# A nanobody against a TerB family protein

The target is a TerB family tellurite resistance protein from a Saprospiraceae bacterium, possibly just one domain of it.

Target sequence: MSELKYSYNEFLGLLLIYIAHVDMEFTEDEREMIKNKIGQNALEKVLADFENMSDFQAFQAILSYKGVYYPTTEQKEEIMTDIKKLFLSDHDFSTLEKETYHFLLNMM

Starting nanobody: EVQLVESGGGLVQAGGSLGLSCSASGLTFSTYTFGWYRQAPGKQREFVARIASILPPRYADTVKGRFTISRDNAKNTVYLQMNSLKPEDTAVYYCSSLSRSGERYWGQGTLVTVSS

The predicted pose of the binder on its target:
């Protein structure tokens, strides 16, 4: 059937972890936020996979889910809005995160 | 084992320029995000700039337009070009990166002193 290896929550976890790493802001608070959103088992799986990815490979994996999880601009913007809300609810949505958010929104 | 070693610090007059280098070893340099941070005496360490492999560079508001971060993947080196320096830029400058598991690495730091 589908060759999709990640559930939606695992995909969202990868995206959140990617943003945190490229922004140099992967704190205990952010780790806990991601855990609360996607669950401990999903977090452990995605972190283990991420350890073996380059930034390029992680980004390509995110793009590979477009047809399944964000095939339209509207669905992409919904995901990115949900991510923005998560960062705002737990800590300041910094200039670093806003620039990363804007870039990813345009490139996904 | 990951090692980050900064160099290029020194004494410079206000309005002057200085280039910092960070030599990285023990990691796959081209895949990592690197950052520059600084710590003035008695203050908390603060973000200066970061450079990723895909995303454009980002700068703290206090250094935008004056500082430029760059990287040379062939030399495993990250640079921070600092122009129009102010006494407020006086600090120990640290190179940093994150492991894929989220563990942060720091260099030993290089002192930059900007005299008025």
């Amino acid at each position: 059937m589908s060759e999709l290896k990640y559930s939606y929550n695992e995909f969202l976890g990868l995206l959140l972890i990617y943003i945190a790493h490229v922004d140099m802001e992967f704190t205990e608070d952010e780790r806990e936020m991601i855990k609360n959103k996607i669950g401990q088992n999903a977090l452990e799986k995605v972190l283990a996979d991420f350890e073996n990815m380059s930034d390029f490979q992680a980004f390509q994996a995110i793009l590979s889910y477009k047809g399944v999880y964000y095939p339209t601009t509207e669905q992409k913007e919904e995901i990115m809005t949900d991510i923005k809300k998560l960062f705002l609810s737990d800590h300041d949505f910094s200039t670093l995160e806003k620039e990363t958010y804007h870039f990813l929104l345009n490139m996904m | 084992e990951v090692q980050l070693v900064e160099s290029g610090g020194g004494l410079v007059q206000a309005g002057g320029s200085l280039g910092l280098s960070c030599s990285a070893s023990g990691l796959t340099f081209s895949t990592y995000t690197f950052g520059w941070y600084r710590q003035a005496p008695g203050k908390q360490r603060e973000f200066v700039a970061r450079i990723a492999s895909i995303l454009p560079p980002r700068y703290a508001d206090t250094v935008k337009g004056r500082f430029t971060i760059s990287r040379d993947n062939a030399k495993n080196t990250v640079y921070l070009q600092m122009n129009s320096l102010k006494p407020e830029d006086t600090a120990v400058y640290y190179c940093s990166s994150l492991s894929r598991s989220g563990e942060r690495y720091w260099g030993q730091g290089t002192l930059v002193t900007v005299s008025s």

The site is mostly helical. It offers hydrophobic side chains (Val22, Phe56, Phe59, Phe103), acidic ones (Asp23, Asp55, Glu99), and loops around Met24 and Met53. Numbering is sequential along each chain, with no antibody scheme.

All structures and effects on binding here are a model's predictions, presumably reasonable but never measured. Each mutant is built on, and compared with, the best design so far, called the template.

## 1. I54D

Ile54 in the nanobody's CDR2 rests against target Phe56 and Phe59. With aspartate there, predicted affinity is far lower, and the template stays. The model finds no reliable binding mode, probably because burying a carboxylate against aromatic rings strips its water without compensation.

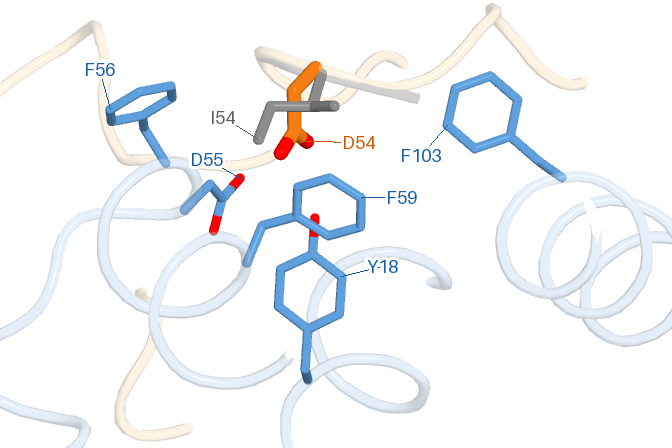
I54D, overlaid on the earlier pose near target Phe56 and Phe59, with the old side chain gray, the new one orange and target residues blue. The close-ups each come from a single predicted structure, whose polar contacts are dashed; some don't hold up in repeat predictions, and the text doesn't count them.

## 2. T31H and S97Y

Thr31 in CDR1 lies against target Ser54, while Ser97 in CDR3 only grazes target Met24. The pair is computed to be favorable and becomes the template. His31 keeps the Ser54 contact and adds a main-chain hydrogen bond with target Asp55; Tyr97 remains peripheral. That bond may explain the gain, though neither substitution is tested alone.

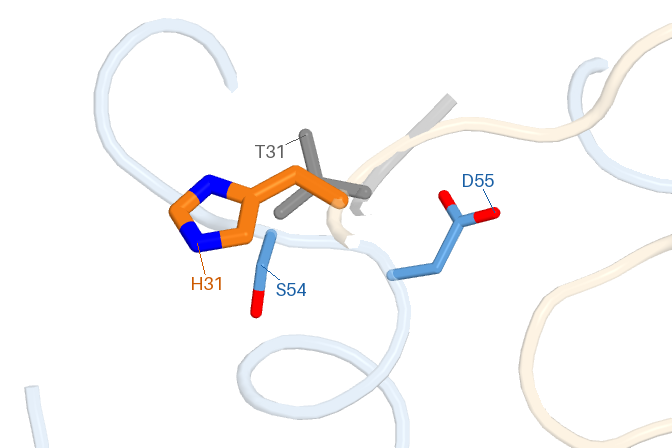
T31H beside target Ser54 and Asp55.

## 3. F34L and R104W

Phe34 in CDR1 brushes target Met24, and Arg104 in CDR3 hydrogen-bonds to that residue's backbone. Predicted affinity decreases, so both substitutions are dropped. Leu34 stays marginal, while Trp104 leans on Met24 without the hydrogen bond. The added nonpolar contact may be a poor trade, but Leu34 could also contribute.

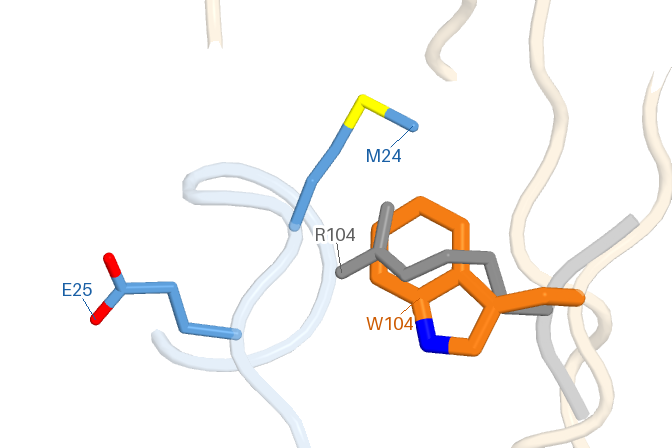
R104W near target Met24 and Glu25.

## 4. F34L and S96M

Nanobody Phe34 and Ser96, at the base of CDR3, both skim target Met24. Predicted affinity is about the same, and the template is retained. Leu34 still hardly reaches the target, but Met96 now sits against Met24. This may be offset elsewhere: nanobody Arg50 loses its bonds to target Asp23 and Thr100, and nanobody Leu55 leaves Thr100.

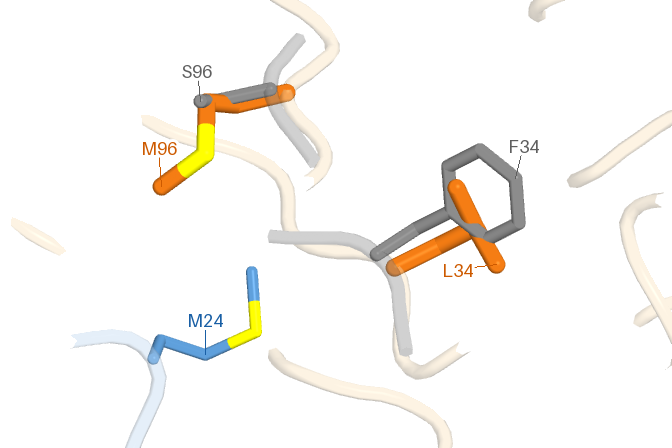
S96M and F34L beside target Met24.

## 5. Y32M and F34Y

In CDR1, Tyr32 has a glancing contact with target Asp55, and Phe34 with target Met24. The result is a predicted loss, and neither is kept. Both new side chains stay at the fringe, while nanobody Arg50 loses its salt bridge to target Asp23. These positions may support the loop's shape, an effect the direct contacts would not reveal.

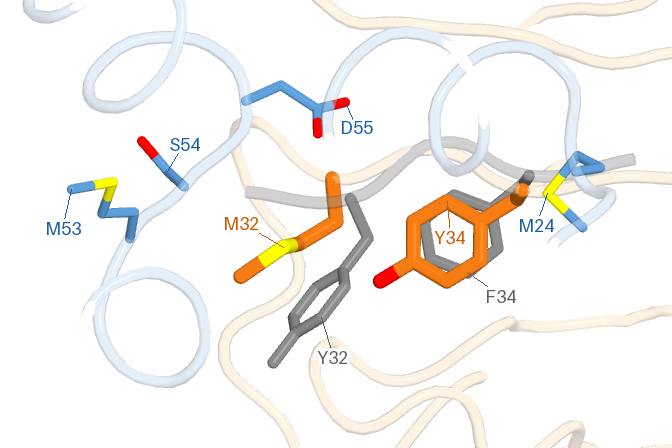
Y32M and F34Y near target Met24, Met53, Ser54 and Asp55.

## 6. S101L

Ser101 in CDR3 makes a backbone hydrogen bond with target Arg31. Leucine leaves predicted affinity essentially unchanged and is not adopted. The bond survives, as expected for a main-chain interaction. Leu101 also touches target Glu51, but a charged neighbor presumably offers it little reward.

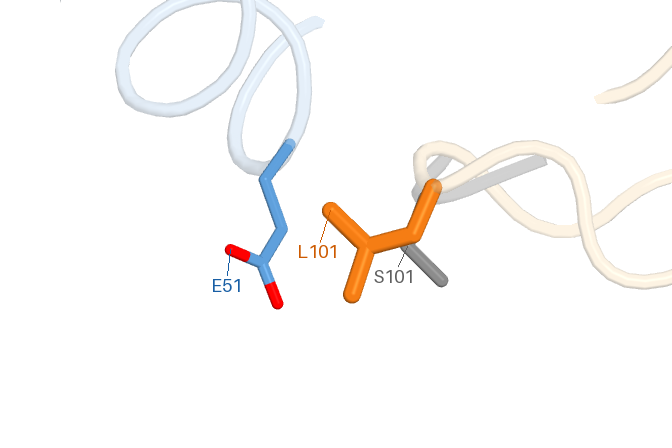
S101L beside target Glu51.

## 7. I54V

Nanobody Ile54, against target Phe56 and Phe59, is shortened by one carbon. Predicted affinity is higher, making this the new template. Val54 reaches both rings, although the nanobody's Arg50 lets go of target Asp23 and its Leu55 of target Thr100. The contacts do not explain the gain; perhaps valine fits more comfortably while remaining hydrophobic.

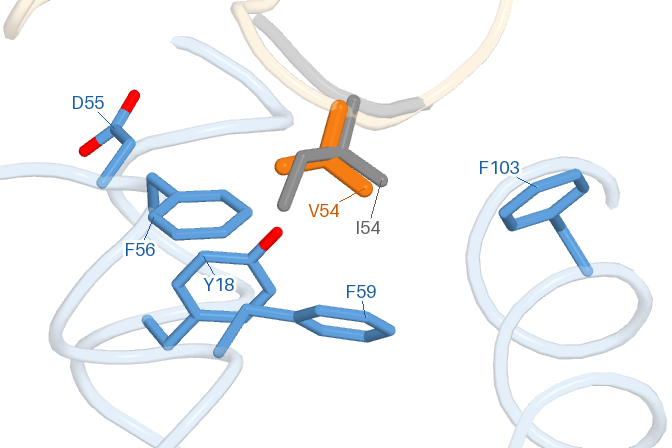
I54V among target Tyr18, Phe56, Phe59 and Phe103.

## 8. Y97S and R100L

Nanobody Tyr97 grazes target Met24. Arg100 in CDR3 lies along target Phe50 and Glu51, hydrogen-bonds with His21 and the Met53 backbone, and forms a salt bridge with Asp55. The mutant shows a large predicted loss and is discarded.

Ser97 remains peripheral. Leu100 touches target His21 and Phe50 but makes none of the polar bonds, and nanobody His31 and Thr33 lose backbone bonds to target Asp55. Losing the arginine is the likelier cause, though this pair cannot establish that.

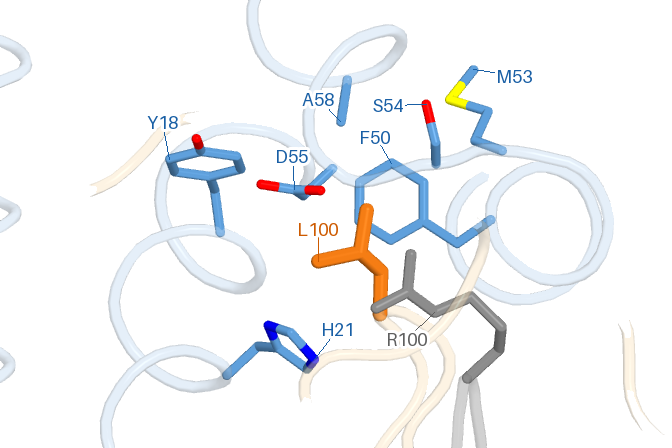
R100L among target His21, Phe50, Met53 and Asp55.

## 9. A52K and R104F

Ala52 in CDR2 sits just within reach of target Val22, and nanobody Arg104 bonds to the target's Met24 backbone. Predicted affinity decreases sharply, leaving the template in place. No dependable complex emerges, so the cause is uncertain. Lysine may crowd a tight nonpolar spot, and phenylalanine cannot supply arginine's hydrogen bond.

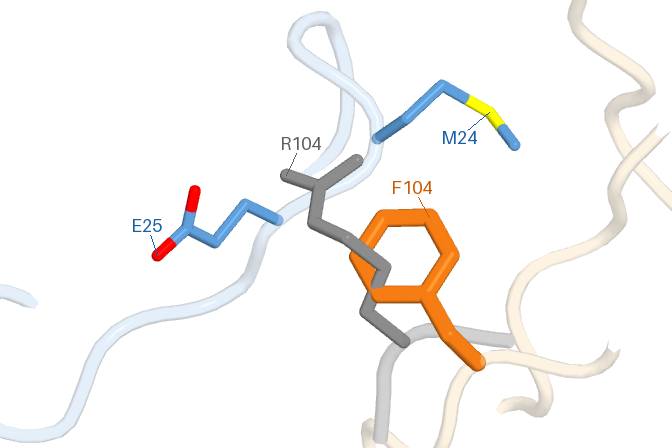
R104F near target Met24 and Glu25.

## 10. Y32N and V54A

Nanobody Tyr32 brushes target Asp55, while Val54 contacts target Phe56 and Phe59. This combination is computed to be strongly unfavorable and is set aside. Asn32 stays marginal, and Ala54 reaches only Phe59. In CDR3, Leu98 loses contact with target Glu25, and Arg100 its bond to target His21. Alanine is plausibly too small for the aromatic patch, though Asn32 may share the blame.

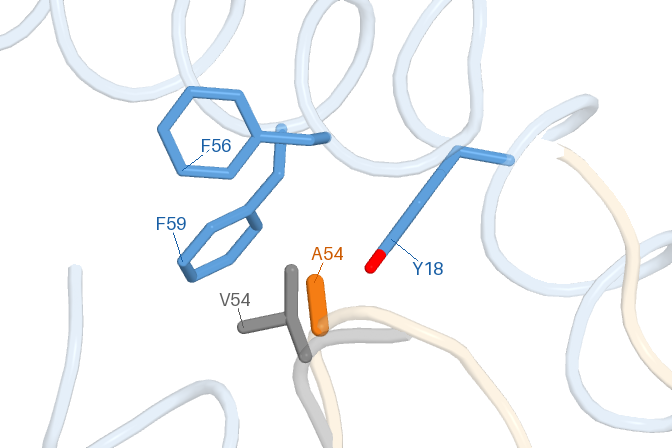
V54A facing target Tyr18, Phe56 and Phe59.

## 11. P56L and G102V

Pro56 in CDR2 rests on target Phe103, and Gly102 in CDR3 passes close to target His21 and Phe26. Predicted affinity is much lower, so the template stands. The model cannot place this mutant with confidence. Proline restrains a backbone and glycine permits unusual turns, so either replacement could distort its loop.

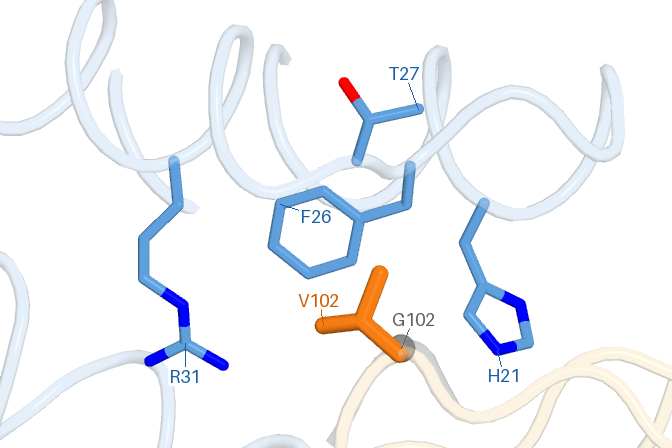
G102V near target His21, Phe26 and Arg31.

## 12. R100L

Here nanobody Arg100 alone is replaced, the residue that engages target His21, Phe50, Glu51, Met53 and Asp55. The predicted loss is large, and arginine stays. Leu100 retains contact with Phe50 and Glu51 but none of the polar bonds. Nanobody His31 and Thr33 also lose their bonds to target Asp55, although nanobody Ser53 gains one. Nonpolar contact apparently cannot replace the guanidinium group, and this substitution could by itself account for mutant 8.

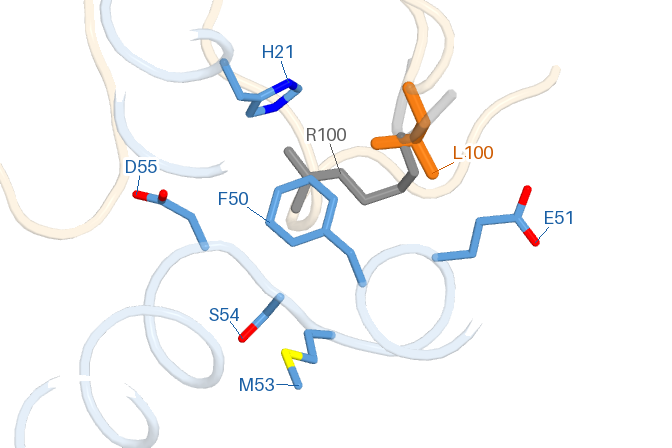
R100L among target His21, Phe50, Glu51, Met53 and Asp55.

## 13. G35W and Y97L

Nanobody Gly35, at the end of CDR1, and Tyr97 each make only faint contact with target Met24. Predicted affinity falls steeply, and neither substitution is carried forward. Trp35 presses on target Val22, while Leu97 has no consistent partner. Nanobody Thr33 and Arg50 both lose target Met24, despite new contacts elsewhere. The bulky indole may disturb the interface's center, but its effect is not isolated.

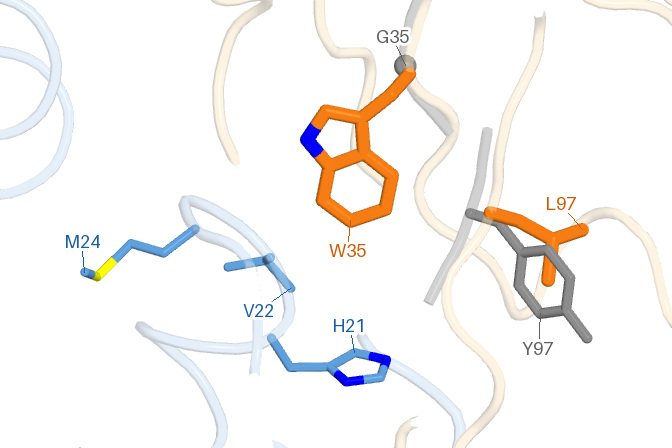
G35W and Y97L near target His21, Val22 and Met24.

## 14. T33I and S53N

Thr33 in CDR1 contacts target Val22 and Met24 and hydrogen-bonds to Asp55. Ser53 in CDR2 skims target Asp55 and Phe56. The pair is computed to be unfavorable, and the template is unchanged.

Ile33 keeps the nonpolar contacts, while Asn53 takes over hydrogen bonding to Asp55. However, nanobody Arg100 loses its salt bridge to that aspartate, and nanobody Arg50 its bond to target Thr100. The rearranged polar network may simply be poorer.

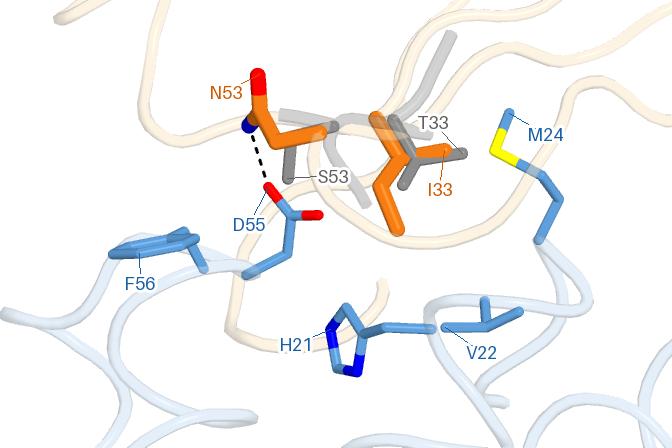
T33I and S53N around target Val22, Met24, Asp55 and Phe56.

## 15. F34M

Nanobody Phe34, at the edge of target Met24, becomes methionine. Predicted affinity hardly moves, so phenylalanine is retained. Met34 is just as distant, consistent with a side chain that mainly serves the nanobody's own fold.

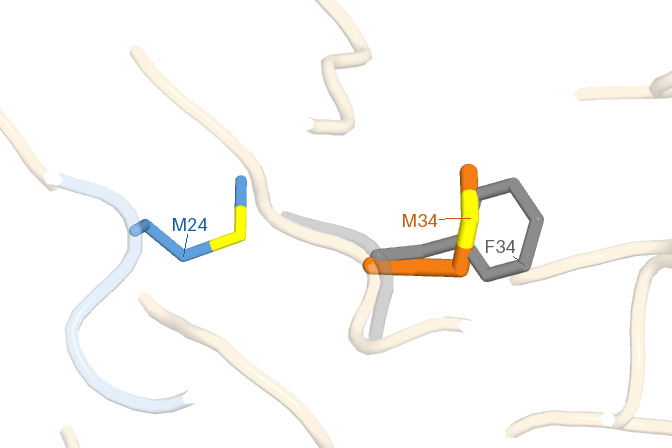
F34M beside target Met24.

## 16. S53E and L55V

In CDR2, Ser53 lightly touches target Asp55 and Phe56, and Leu55 lies against target Val22 and Phe103. Predicted affinity increases, and the mutant becomes the template.

Val55 keeps both partners and adds target Thr100, while nanobody Arg50 regains its salt bridge to target Asp23 and contacts Val22. Glu53 lies against target Asp55, an unlikely pairing of like charges, and nanobody His31 and Thr33 lose their bonds to that residue. A closer fit of CDR2 may outweigh these costs, but the two substitutions cannot be separated.

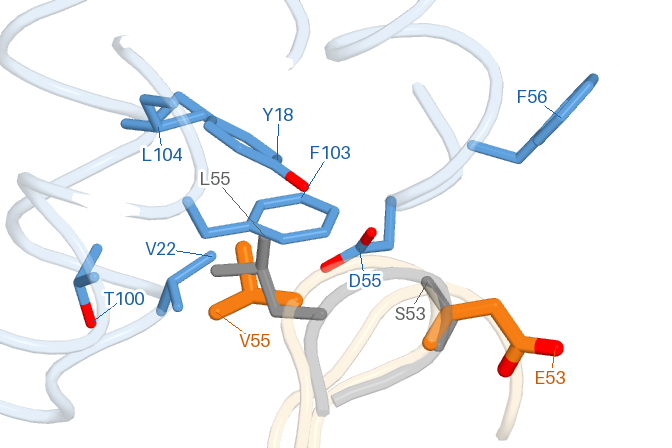
L55V and S53E near target Val22, Asp55, Thr100 and Phe103.

## The best design

Mutant 16 is the best overall, carrying T31H, S53E, I54V, L55V and S97Y. Its predicted affinity is far higher than the starting nanobody's, and its interface is modelled with confidence.

Final sequence: EVQLVESGGGLVQAGGSLGLSCSASGLTFSHYTFGWYRQAPGKQREFVARIAEVVPPRYADTVKGRFTISRDNAKNTVYLQMNSLKPEDTAVYYCSYLSRSGERYWGQGTLVTVSS

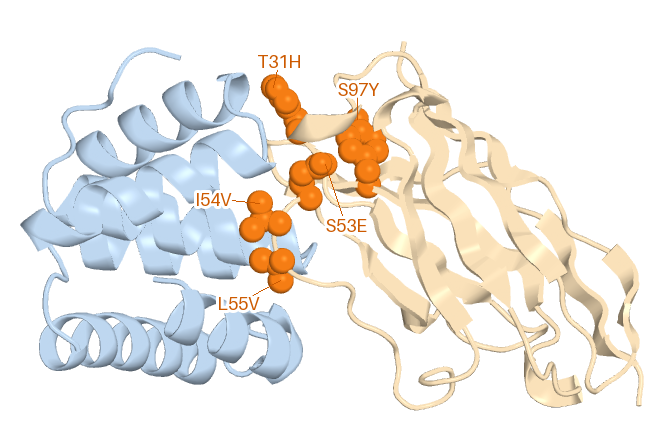
The final complex, with the target pale blue, the nanobody pale orange and side chains that differ from the start as orange spheres.

## What this target wants

The predictions favor compact hydrophobic residues in CDR2. Nanobody Val54, Val55 and Pro56 together cover target Val22, Phe56, Phe59 and Phe103. Valine outperforms isoleucine at position 54, whereas aspartate, and possibly alanine, should be avoided.

Around that patch, they favor basic side chains. Nanobody Arg100 has the clearest support, bonding to the target backbone at Phe50 and Met53 in the final model, where its earlier salt bridge is absent. The nanobody's Arg50, Lys64 and Arg104 pair with target Asp23, Glu99 and Glu25, respectively. Nanobody His31 lines target residues 52 to 54, and Thr33 and Leu98 flank target Met24.

Extra nonpolar contact from nanobody positions 96 and 101 brings no predicted benefit. Mutants that add bulk at 35 or 52, put an aromatic at 104, or replace Pro56 and Gly102 all have lower predicted affinity, though those warnings rest on paired substitutions.